# Minibinder mutations against a Lasiosphaeria ovina protein

The target is the CSN8/PSMD8/EIF3K domain-containing protein from Lasiosphaeria ovina.

Target sequence: MSLNAGRCSFEIKVVTLLGPSNLRCWEASLYCSLEAMRLEEYIEDMVGEPADDHAKEQWRSDRAFVKAVIYQSLSQPVQEKLAAYGWNPRTEKDPYVLFVLIKRVAPLITQQAAWSSIA

Starting binder: MKEEGIRVRLEAVARWLRKIEEGLERLRRSGDEREREEIIRKIRASARNAIEPLENIRDILEA

This is the structural model for those sequences.
């Protein structure tokens, strides 16, 4: 039945975020992919360390996975902009913070391109 | 760019502080020892989680 680990999520792929032109499509694609894996809460709010010791390892694994899915869906210009805003993959573990940063920086890529073409 | 990056992390810190405040209010109303212990653990976890965005702010400022 669930022999292919990607079966629940493989029909819904996260489109590559290019910038403001496809930000809404990317957000919807990301939400649908995470919802299929029951991980959408990680882009709705910060999910804190659970009080139950048994749940802590799953929480670490889930947040790392969501962070990776988000980051791998980004074009290089978006990744570079995140770095300019101080995002460090080694020290920033919360996928919600990453998600919020992306929504702040993606619109700026078109603004930079427009400014460059005018100059 | 530094300023906006710091602002996002300050918002994360503020959200953790609100979760702690909510936990303290629950603790004031709770009389059950097991429930109180669970609430305290959640408050401590929220405090630990708030340290990460603070450290990231420091890293931005030192870069």
């Amino acid at each position: 039945m669930s022999l292919n680990a990607g079966r629940c999520s493989f029909e819904i792929k996260v489109v590559t975020l290019l910038g403001p032109s496809n930000l809404r499509c990317w957000e919807a694609s990301l939400y649908c992919s995470l919802e299929a894996m029951r991980l959408e809460e990680y882009i709705e709010d910060m999910v804190g360390e659970p009080a139950d010791d048994h749940a802590k390892e799953q929480w670490r694994s889930d947040r790392a996975f969501v962070k990776a899915v988000i980051y791998q869906s980004l074009s290089q210009p978006v990744q570079e902009k995140l770095a300019a805003y101080g995002w460090n993959p080694r020290t920033e573990k919360d996928p919600y913070v990453l998600f919020v940063l992306i929504k702040r920086v993606a619109p700026l890529i078109t603004q930079q391109a427009a400014w460059s073409s005018i100059a | 760019m530094k300023e906006e990056g710091i602002r996002v992390r300050l918002e994360a810190v503020a959200r953790w502080l609100r979760k702690i405040e909510e936990g303290l209010e629950r603790l004031r109303r709770s009389g059950d020892e097991r429930e109180r212990e669970e609430i305290i653990r959640k408050i401590r976890a929220s405090a630990r989680n708030a340290i990460e965005p603070l450290e990231n702010i420091r890293d931005i400022l030192e870069a």

All structures and mutation effects here are inferred from computer predictions, not measured.

## The binder's two helices

Trial 1. Binder Met1 packs on target Ala84 and Tyr85, Gly5 grazes Tyr85, and Val8 rests on target Leu101 and Arg104. Does predicted binding get worse or better with p.Met1Trp, p.Gly5Ile and p.Val8Glu?

Result: Much worse, with no reliable pose. Burying a charge against Leu101 or crowding Tyr85 could be responsible.

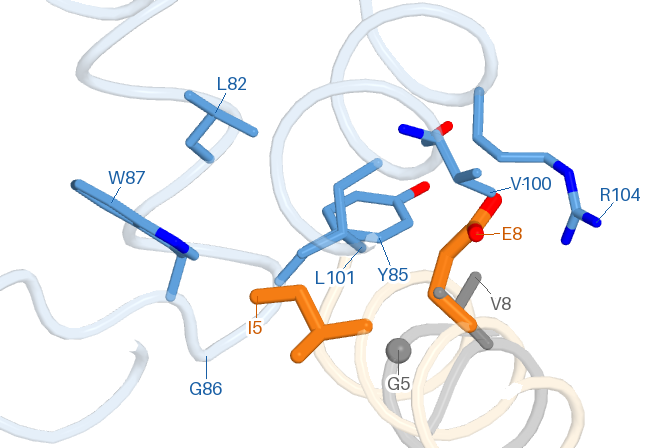
Binder p.Val8Glu and p.Gly5Ile overlaid on the earlier pose near target Tyr85, Leu101 and Arg104, with old side chains gray, new ones orange and target residues blue. Only one of the repeated predictions is pictured each time, with dashes for its possible hydrogen bonds; some don't hold up in repeat predictions, and the text doesn't count them.

Trial 2. In helix 1, binder Arg15 forms a salt bridge with target Asp45 and packs on Met46 and Tyr96, while Gly23 has no steady contact. Helix 2's Asp59 brushes target Thr91. Is the design a worse predicted binder after p.Arg15Tyr, p.Gly23Asp and p.Asp59His?

Result: No, it is predicted to bind better, and becomes the working design. Tyr15 packs on target Asp45 and Met46, and binder Asn56 engages target Thr91 more fully. These gains may outweigh the loss of salt bridges from binder positions 15 and 19 to Asp45. Asp23 and His59 make no lasting contact.

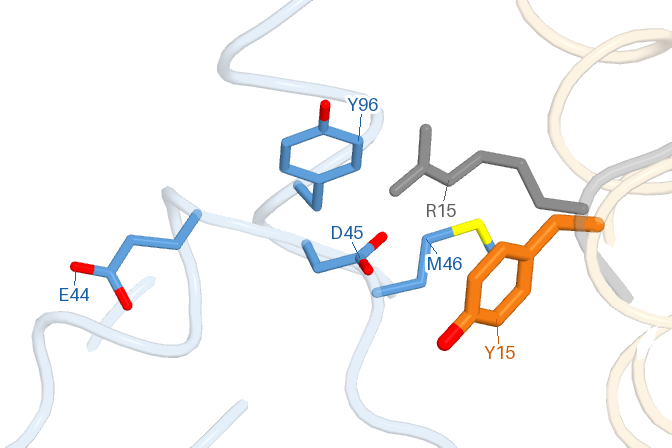
Binder p.Arg15Tyr beside target Asp45, Met46 and Tyr96.

Trial 3. On helix 2, binder Lys42 skims target Ala51, and binder Ala45 skims Glu49, Pro50 and Ala51. Would you keep or drop p.Lys42Ile with p.Ala45Gly?

Result: Keep them; predicted binding improves, giving a new working design. Ile42 packs on target Ala51. Binder Asn49 gains a hydrogen bond to target Glu49, and Tyr15 one to the target's Gly48 backbone. Glycine may let this loop settle closer.

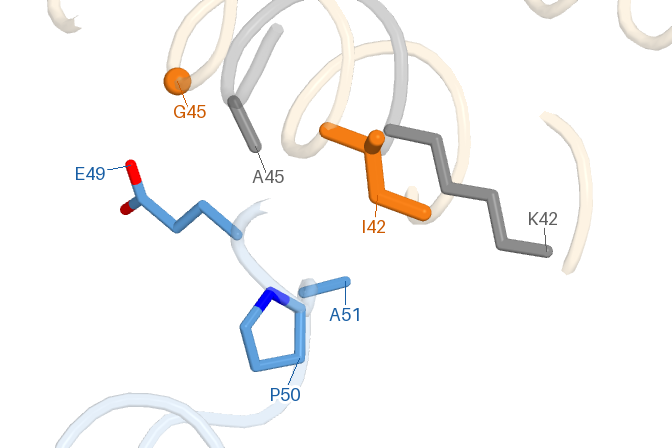
Binder p.Lys42Ile and p.Ala45Gly beside target Glu49, Pro50 and Ala51.

Trial 4. Binder Arg9 hydrogen-bonds to the backbone of target Tyr85 and Gly86 and pairs with Glu92. Binder Arg41 grazes target Ala51. Is predicted binding diminished by p.Arg9Tyr with p.Arg41Lys?

Result: Yes, greatly. Lys41 packs on Ala51 and Tyr9 on target Val97, but Arg9's polar contacts vanish. That loss is the likelier cause, since tyrosine has neither arginine's charge nor its several hydrogen-bond donors.

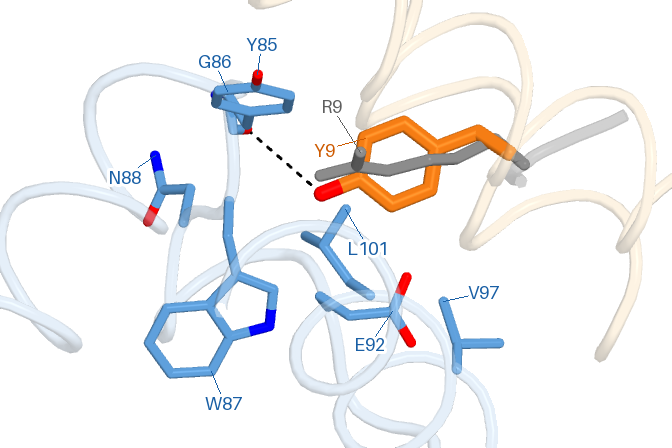
Binder p.Arg9Tyr among target Tyr85, Gly86, Glu92 and Val97.

## Contacts with the target's loops and Arg104

Trial 5. Binder Tyr15 packs on target Met46 and hydrogen-bonds to that loop's backbone. On helix 2, Glu52 bonds to the target's Lys93 backbone, and Asn56 to target Thr91 and Glu92. Which way does predicted binding move with p.Tyr15Ile, p.Glu52Tyr and p.Asn56Gln?

Result: Sharply down, and no convincing pose emerges. Contacts with two target loops are altered at once, so no single mutation can be blamed.

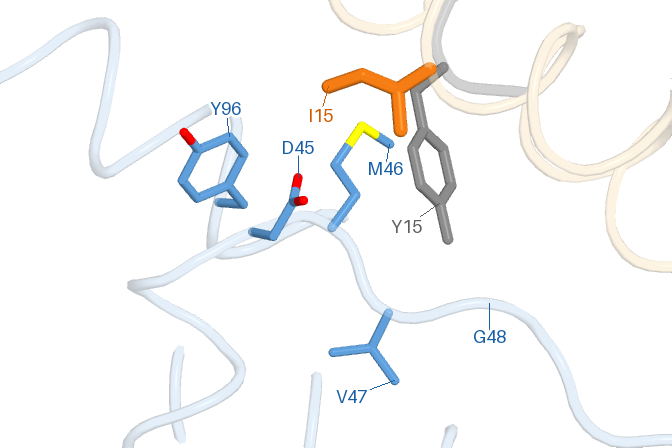
Binder p.Tyr15Ile overlaid on the earlier pose near target Met46 and Gly48.

Trial 6. Binder Glu4 packs on target Tyr85 and forms a salt bridge with Arg104. Binder Arg48 pairs with target Glu49, though near the like-charged Lys56. Do p.Glu4Pro and p.Arg48Ile make a worse predicted binder than the working design?

Result: Yes, far worse, with no dependable placement. Neither replacement can form a salt bridge, and proline may also distort the start of helix 1.

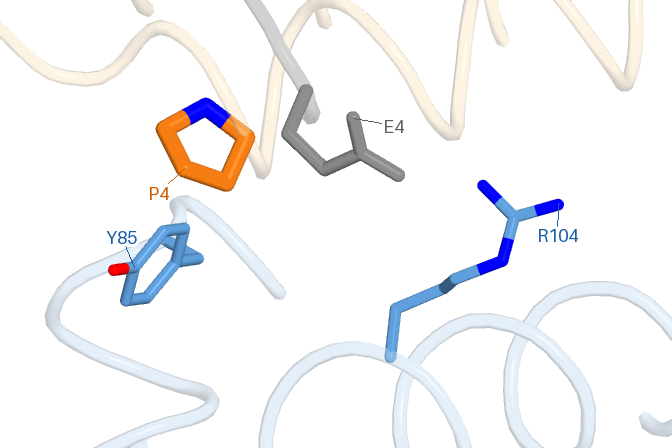
Binder p.Glu4Pro near target Tyr85 and Arg104.

Trial 7. Binder Glu4 pairs with target Arg104, while Glu52 lies against target Lys93 and near the like-charged Glu92. Would you keep or drop p.Glu4Asp with p.Glu52Lys?

Result: Drop them; predicted binding suffers badly and the pose becomes uncertain. Lysine might suit Glu92 but could repel Lys93, and the shorter aspartate may lose packing on target Tyr85.

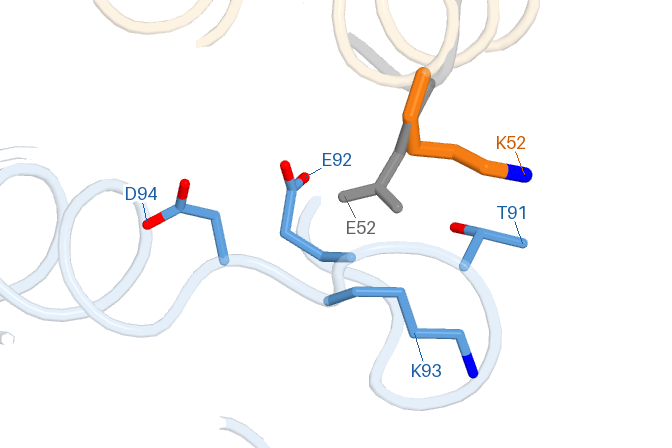
Binder p.Glu52Lys near target Glu92, Lys93 and Asp94.

Trial 8. Binder Glu11 pairs with target Arg104, Tyr15 holds the target's Met46 loop, and Asn56 bonds to target Thr91 and Glu92. Is predicted binding diminished by p.Glu11Asp, p.Tyr15Leu and p.Asn56Met?

Result: Yes, severely, leaving no trustworthy pose. Leucine and methionine cannot reproduce the old side-chain hydrogen bonds, which may matter more than the shortened acid.

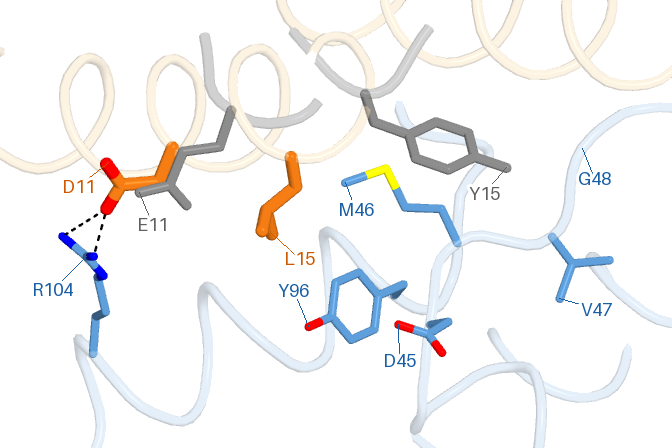
Binder p.Tyr15Leu and p.Glu11Asp near target Met46, Gly48 and Arg104.

Trial 9. Binder Ala12 packs on target Met46, and Asn56 fits against target Thr91 and Glu92. Is predicted binding worse or better with p.Ala12Thr and p.Asn56Gln?

Result: Much worse, again without a reliable pose. Branched threonine may crowd Met46, or glutamine's extra length may misplace the amide. Every trial changing Asn56 has fared poorly, though always alongside other mutations.

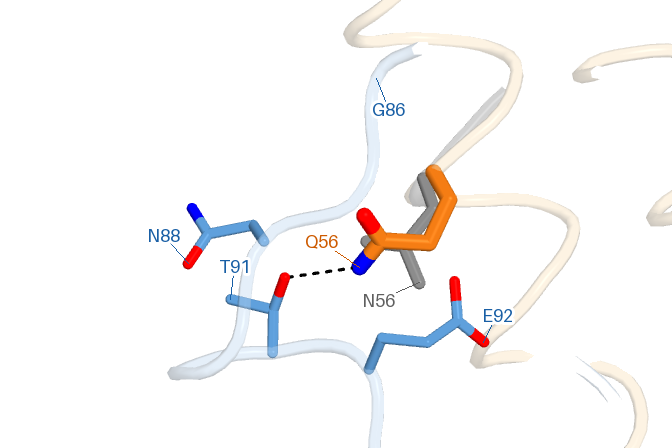
Binder p.Asn56Gln near target Thr91 and Glu92.

## Helix 1 and the edges of the interface

Trial 10. Binder Arg7 only brushes target Arg104, as binder Arg41 does target Ala51. Is the design a worse predicted binder after p.Arg7Leu and p.Arg41Lys?

Result: No, it is predicted to bind better and becomes the working design. Lys41 packs on Ala51, and binder Met1 gains a backbone hydrogen bond to target Tyr85. Leu7 makes no steady contact, and binder Glu11 loses its salt bridge to Arg104. Removing a positive charge near Arg104 may help, but the contacts leave the gain partly unexplained.

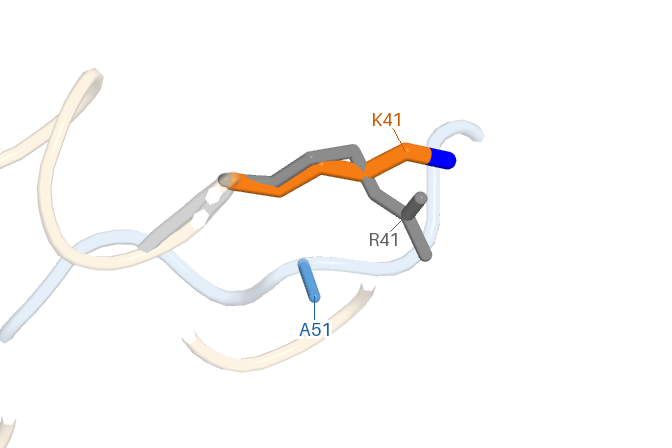
Binder p.Arg41Lys beside target Ala51.

Trial 11. Binder Arg9 links target Tyr85, Gly86 and Glu92, while Tyr15 contacts target Met46 and Gly48. Would you keep or drop p.Arg9Tyr with p.Tyr15Arg?

Result: Drop them; predicted binding falls steeply. Arg15 restores the salt bridge to target Asp45, but Tyr9 merely packs on target Val97. As in trial 4, losing Arg9's polar network seems costly.

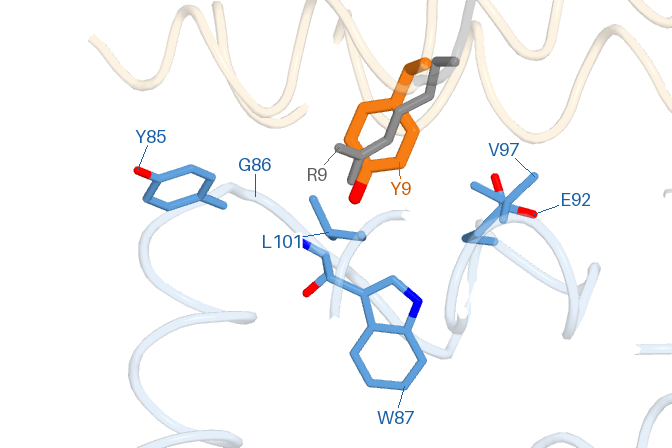
Binder p.Arg9Tyr near target Gly86, Glu92 and Val97.

Trial 12. Binder Glu4 pairs with target Arg104, and Arg9 with target Glu92 and the backbone around Gly86. Is predicted binding diminished by p.Glu4Val with p.Arg9Tyr?

Result: Yes, heavily. Val4 packs on target Tyr85 and Arg104. Tyr9 bonds to the Gly86 backbone and packs on target Glu92 and Val97, which apparently cannot make up for the lost charge pairing.

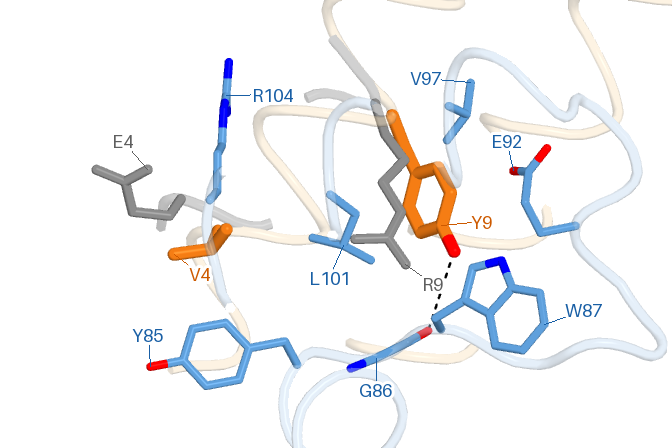
Binder p.Arg9Tyr and p.Glu4Val near target Tyr85, Gly86, Glu92 and Arg104.

Trial 13. Binder Glu4 pairs with target Arg104, and Tyr15 touches target Met46 and Gly48. Does predicted binding get worse or better with p.Glu4Val and p.Tyr15Arg?

Result: Most likely neither, so the working design stands. Val4 packs on target Tyr85 and Arg104. Arg15 contacts target Met46 and Tyr96, and both it and binder Lys19 pair with target Asp45. The new contacts seem to balance the old.

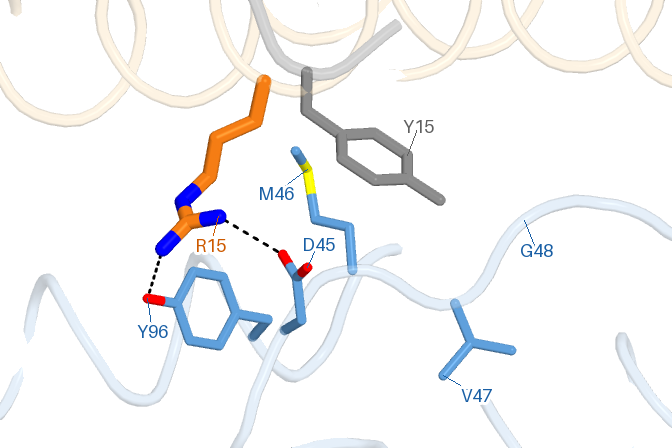
Binder p.Tyr15Arg beside target Asp45, Met46 and Tyr96.

## Around the target's Asp45 to Ala51 loop

Trial 14. Binder Gly45 grazes target Glu49, while Glu4 and Tyr15 contact target Arg104 and Met46, respectively. Do p.Glu4Val, p.Tyr15Arg and p.Gly45Ala make a worse predicted binder?

Result: Yes, far worse. Only p.Gly45Ala separates this variant from trial 13, so it accounts for the difference. Ala45 packs on target Glu49, and binder Asn49 loses its hydrogen bond to that residue. Even a methyl group seems to get in the way.

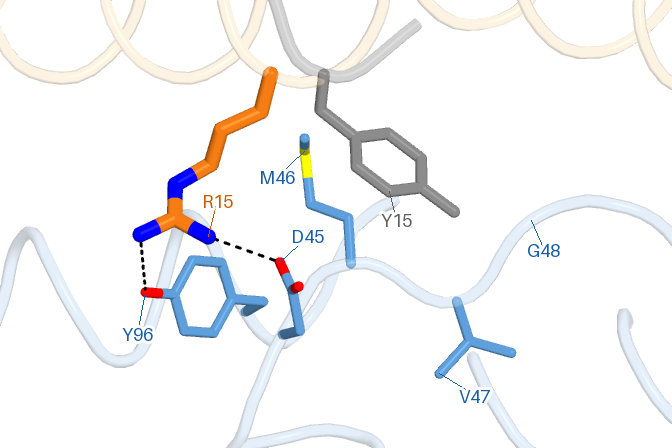
Binder p.Tyr15Arg near target Asp45, Met46 and Gly48.

Trial 15. Binder Glu4 pairs with target Arg104, Arg9 with target Glu92, and Tyr15 lies on target Met46. Would you keep or drop p.Glu4Val, p.Arg9Tyr and p.Tyr15Arg?

Result: Drop them; predicted binding suffers greatly. Comparison with trial 13 isolates p.Arg9Tyr as the cause. Tyr9 reaches target Gly86, Glu92 and Val97 but forms no salt bridge. Binder Glu52 and Asn56 also lose hydrogen bonds to the target backbone, suggesting that Arg9 helps seat helix 2.

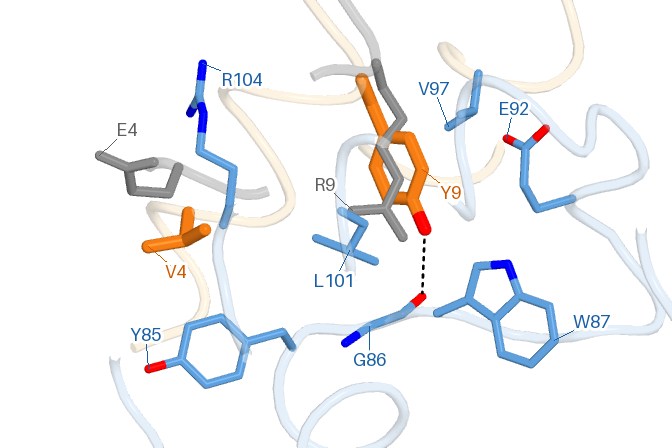
Binder p.Arg9Tyr and p.Glu4Val among target Tyr85, Glu92, Val97 and Arg104.

Trial 16. Binder Glu4 pairs with target Arg104, and Gly45 lies just off target Glu49. Is predicted binding diminished by p.Glu4Val with p.Gly45Ala?

Result: Yes, by a wide margin. Val4 packs on target Tyr85 and Ala45 on Glu49. Binder Asn49 again loses its hydrogen bond, pointing to the same crowding as in trial 14.

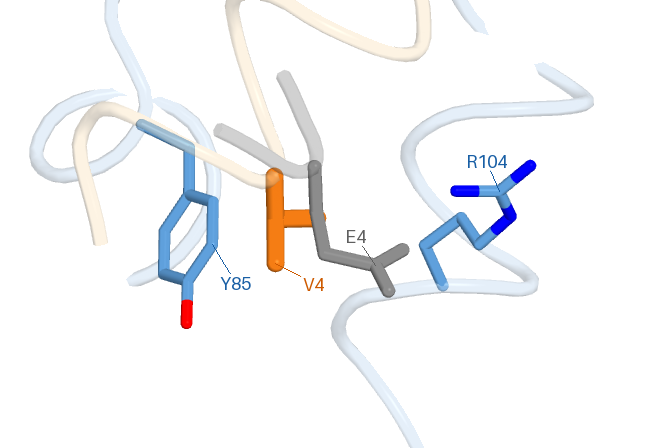
Binder p.Glu4Val near target Tyr85 and Arg104.

Trial 17. Binder Tyr15 contacts target Met46 and Gly48, and Lys41 packs on target Ala51. Which way does predicted binding move with p.Tyr15Asp and p.Lys41Glu?

Result: Most likely neither way, and the working design stays. Asp15 still packs on Met46 but sits near the like-charged target Asp45. Glu41 keeps the Ala51 contact and pairs with target Lys56, perhaps offsetting that repulsion.

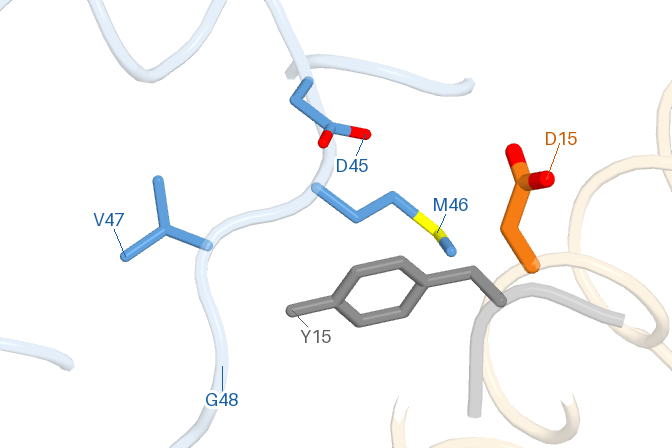
Binder p.Tyr15Asp beside target Asp45 and Met46.

## The whole interface

The best design comes from trial 10 and is predicted to bind far better than the start, with a confidently modelled interface. It carries p.Arg7Leu, p.Arg15Tyr, p.Gly23Asp, p.Arg41Lys, p.Lys42Ile, p.Ala45Gly and p.Asp59His.

Final binder: MKEEGILVRLEAVAYWLRKIEEDLERLRRSGDEREREEIIKIIRGSARNAIEPLENIRHILEA

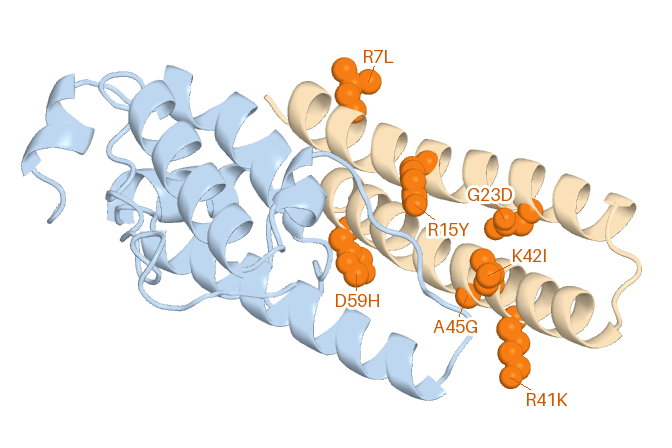
The final complex, with the target pale blue, the binder pale orange and side chains that differ from the start as orange spheres.

The predictions most clearly favor two binder residues. Arg9 ties the target's Tyr85 and Gly86 backbone to Glu92, and Gly45 appears to leave room for binder Asn49 to bond with target Glu49. Tyrosine at 9 and alanine at 45 are best avoided.

The favored design also places nonpolar Val8 on target Val100, Leu101 and Arg104, small Ala12 and aromatic Trp16 on target Met46, and Ile42 on target Ala51. Its polar Arg48, Glu52 and Asn56 meet target Glu49, Lys93 and Thr91, respectively. These positions changed only in combination, or never, so their individual importance is less certain. The predictions discourage combinations that put a charge at 8, enlarge 12 or replace those polar side chains.

Other binder positions look more flexible, given suitable accompanying mutations. Position 4 accepts glutamate or valine, 41 accepts lysine or glutamate, and 15 accepts tyrosine, arginine or aspartate, each of which keeps contact with target Met46.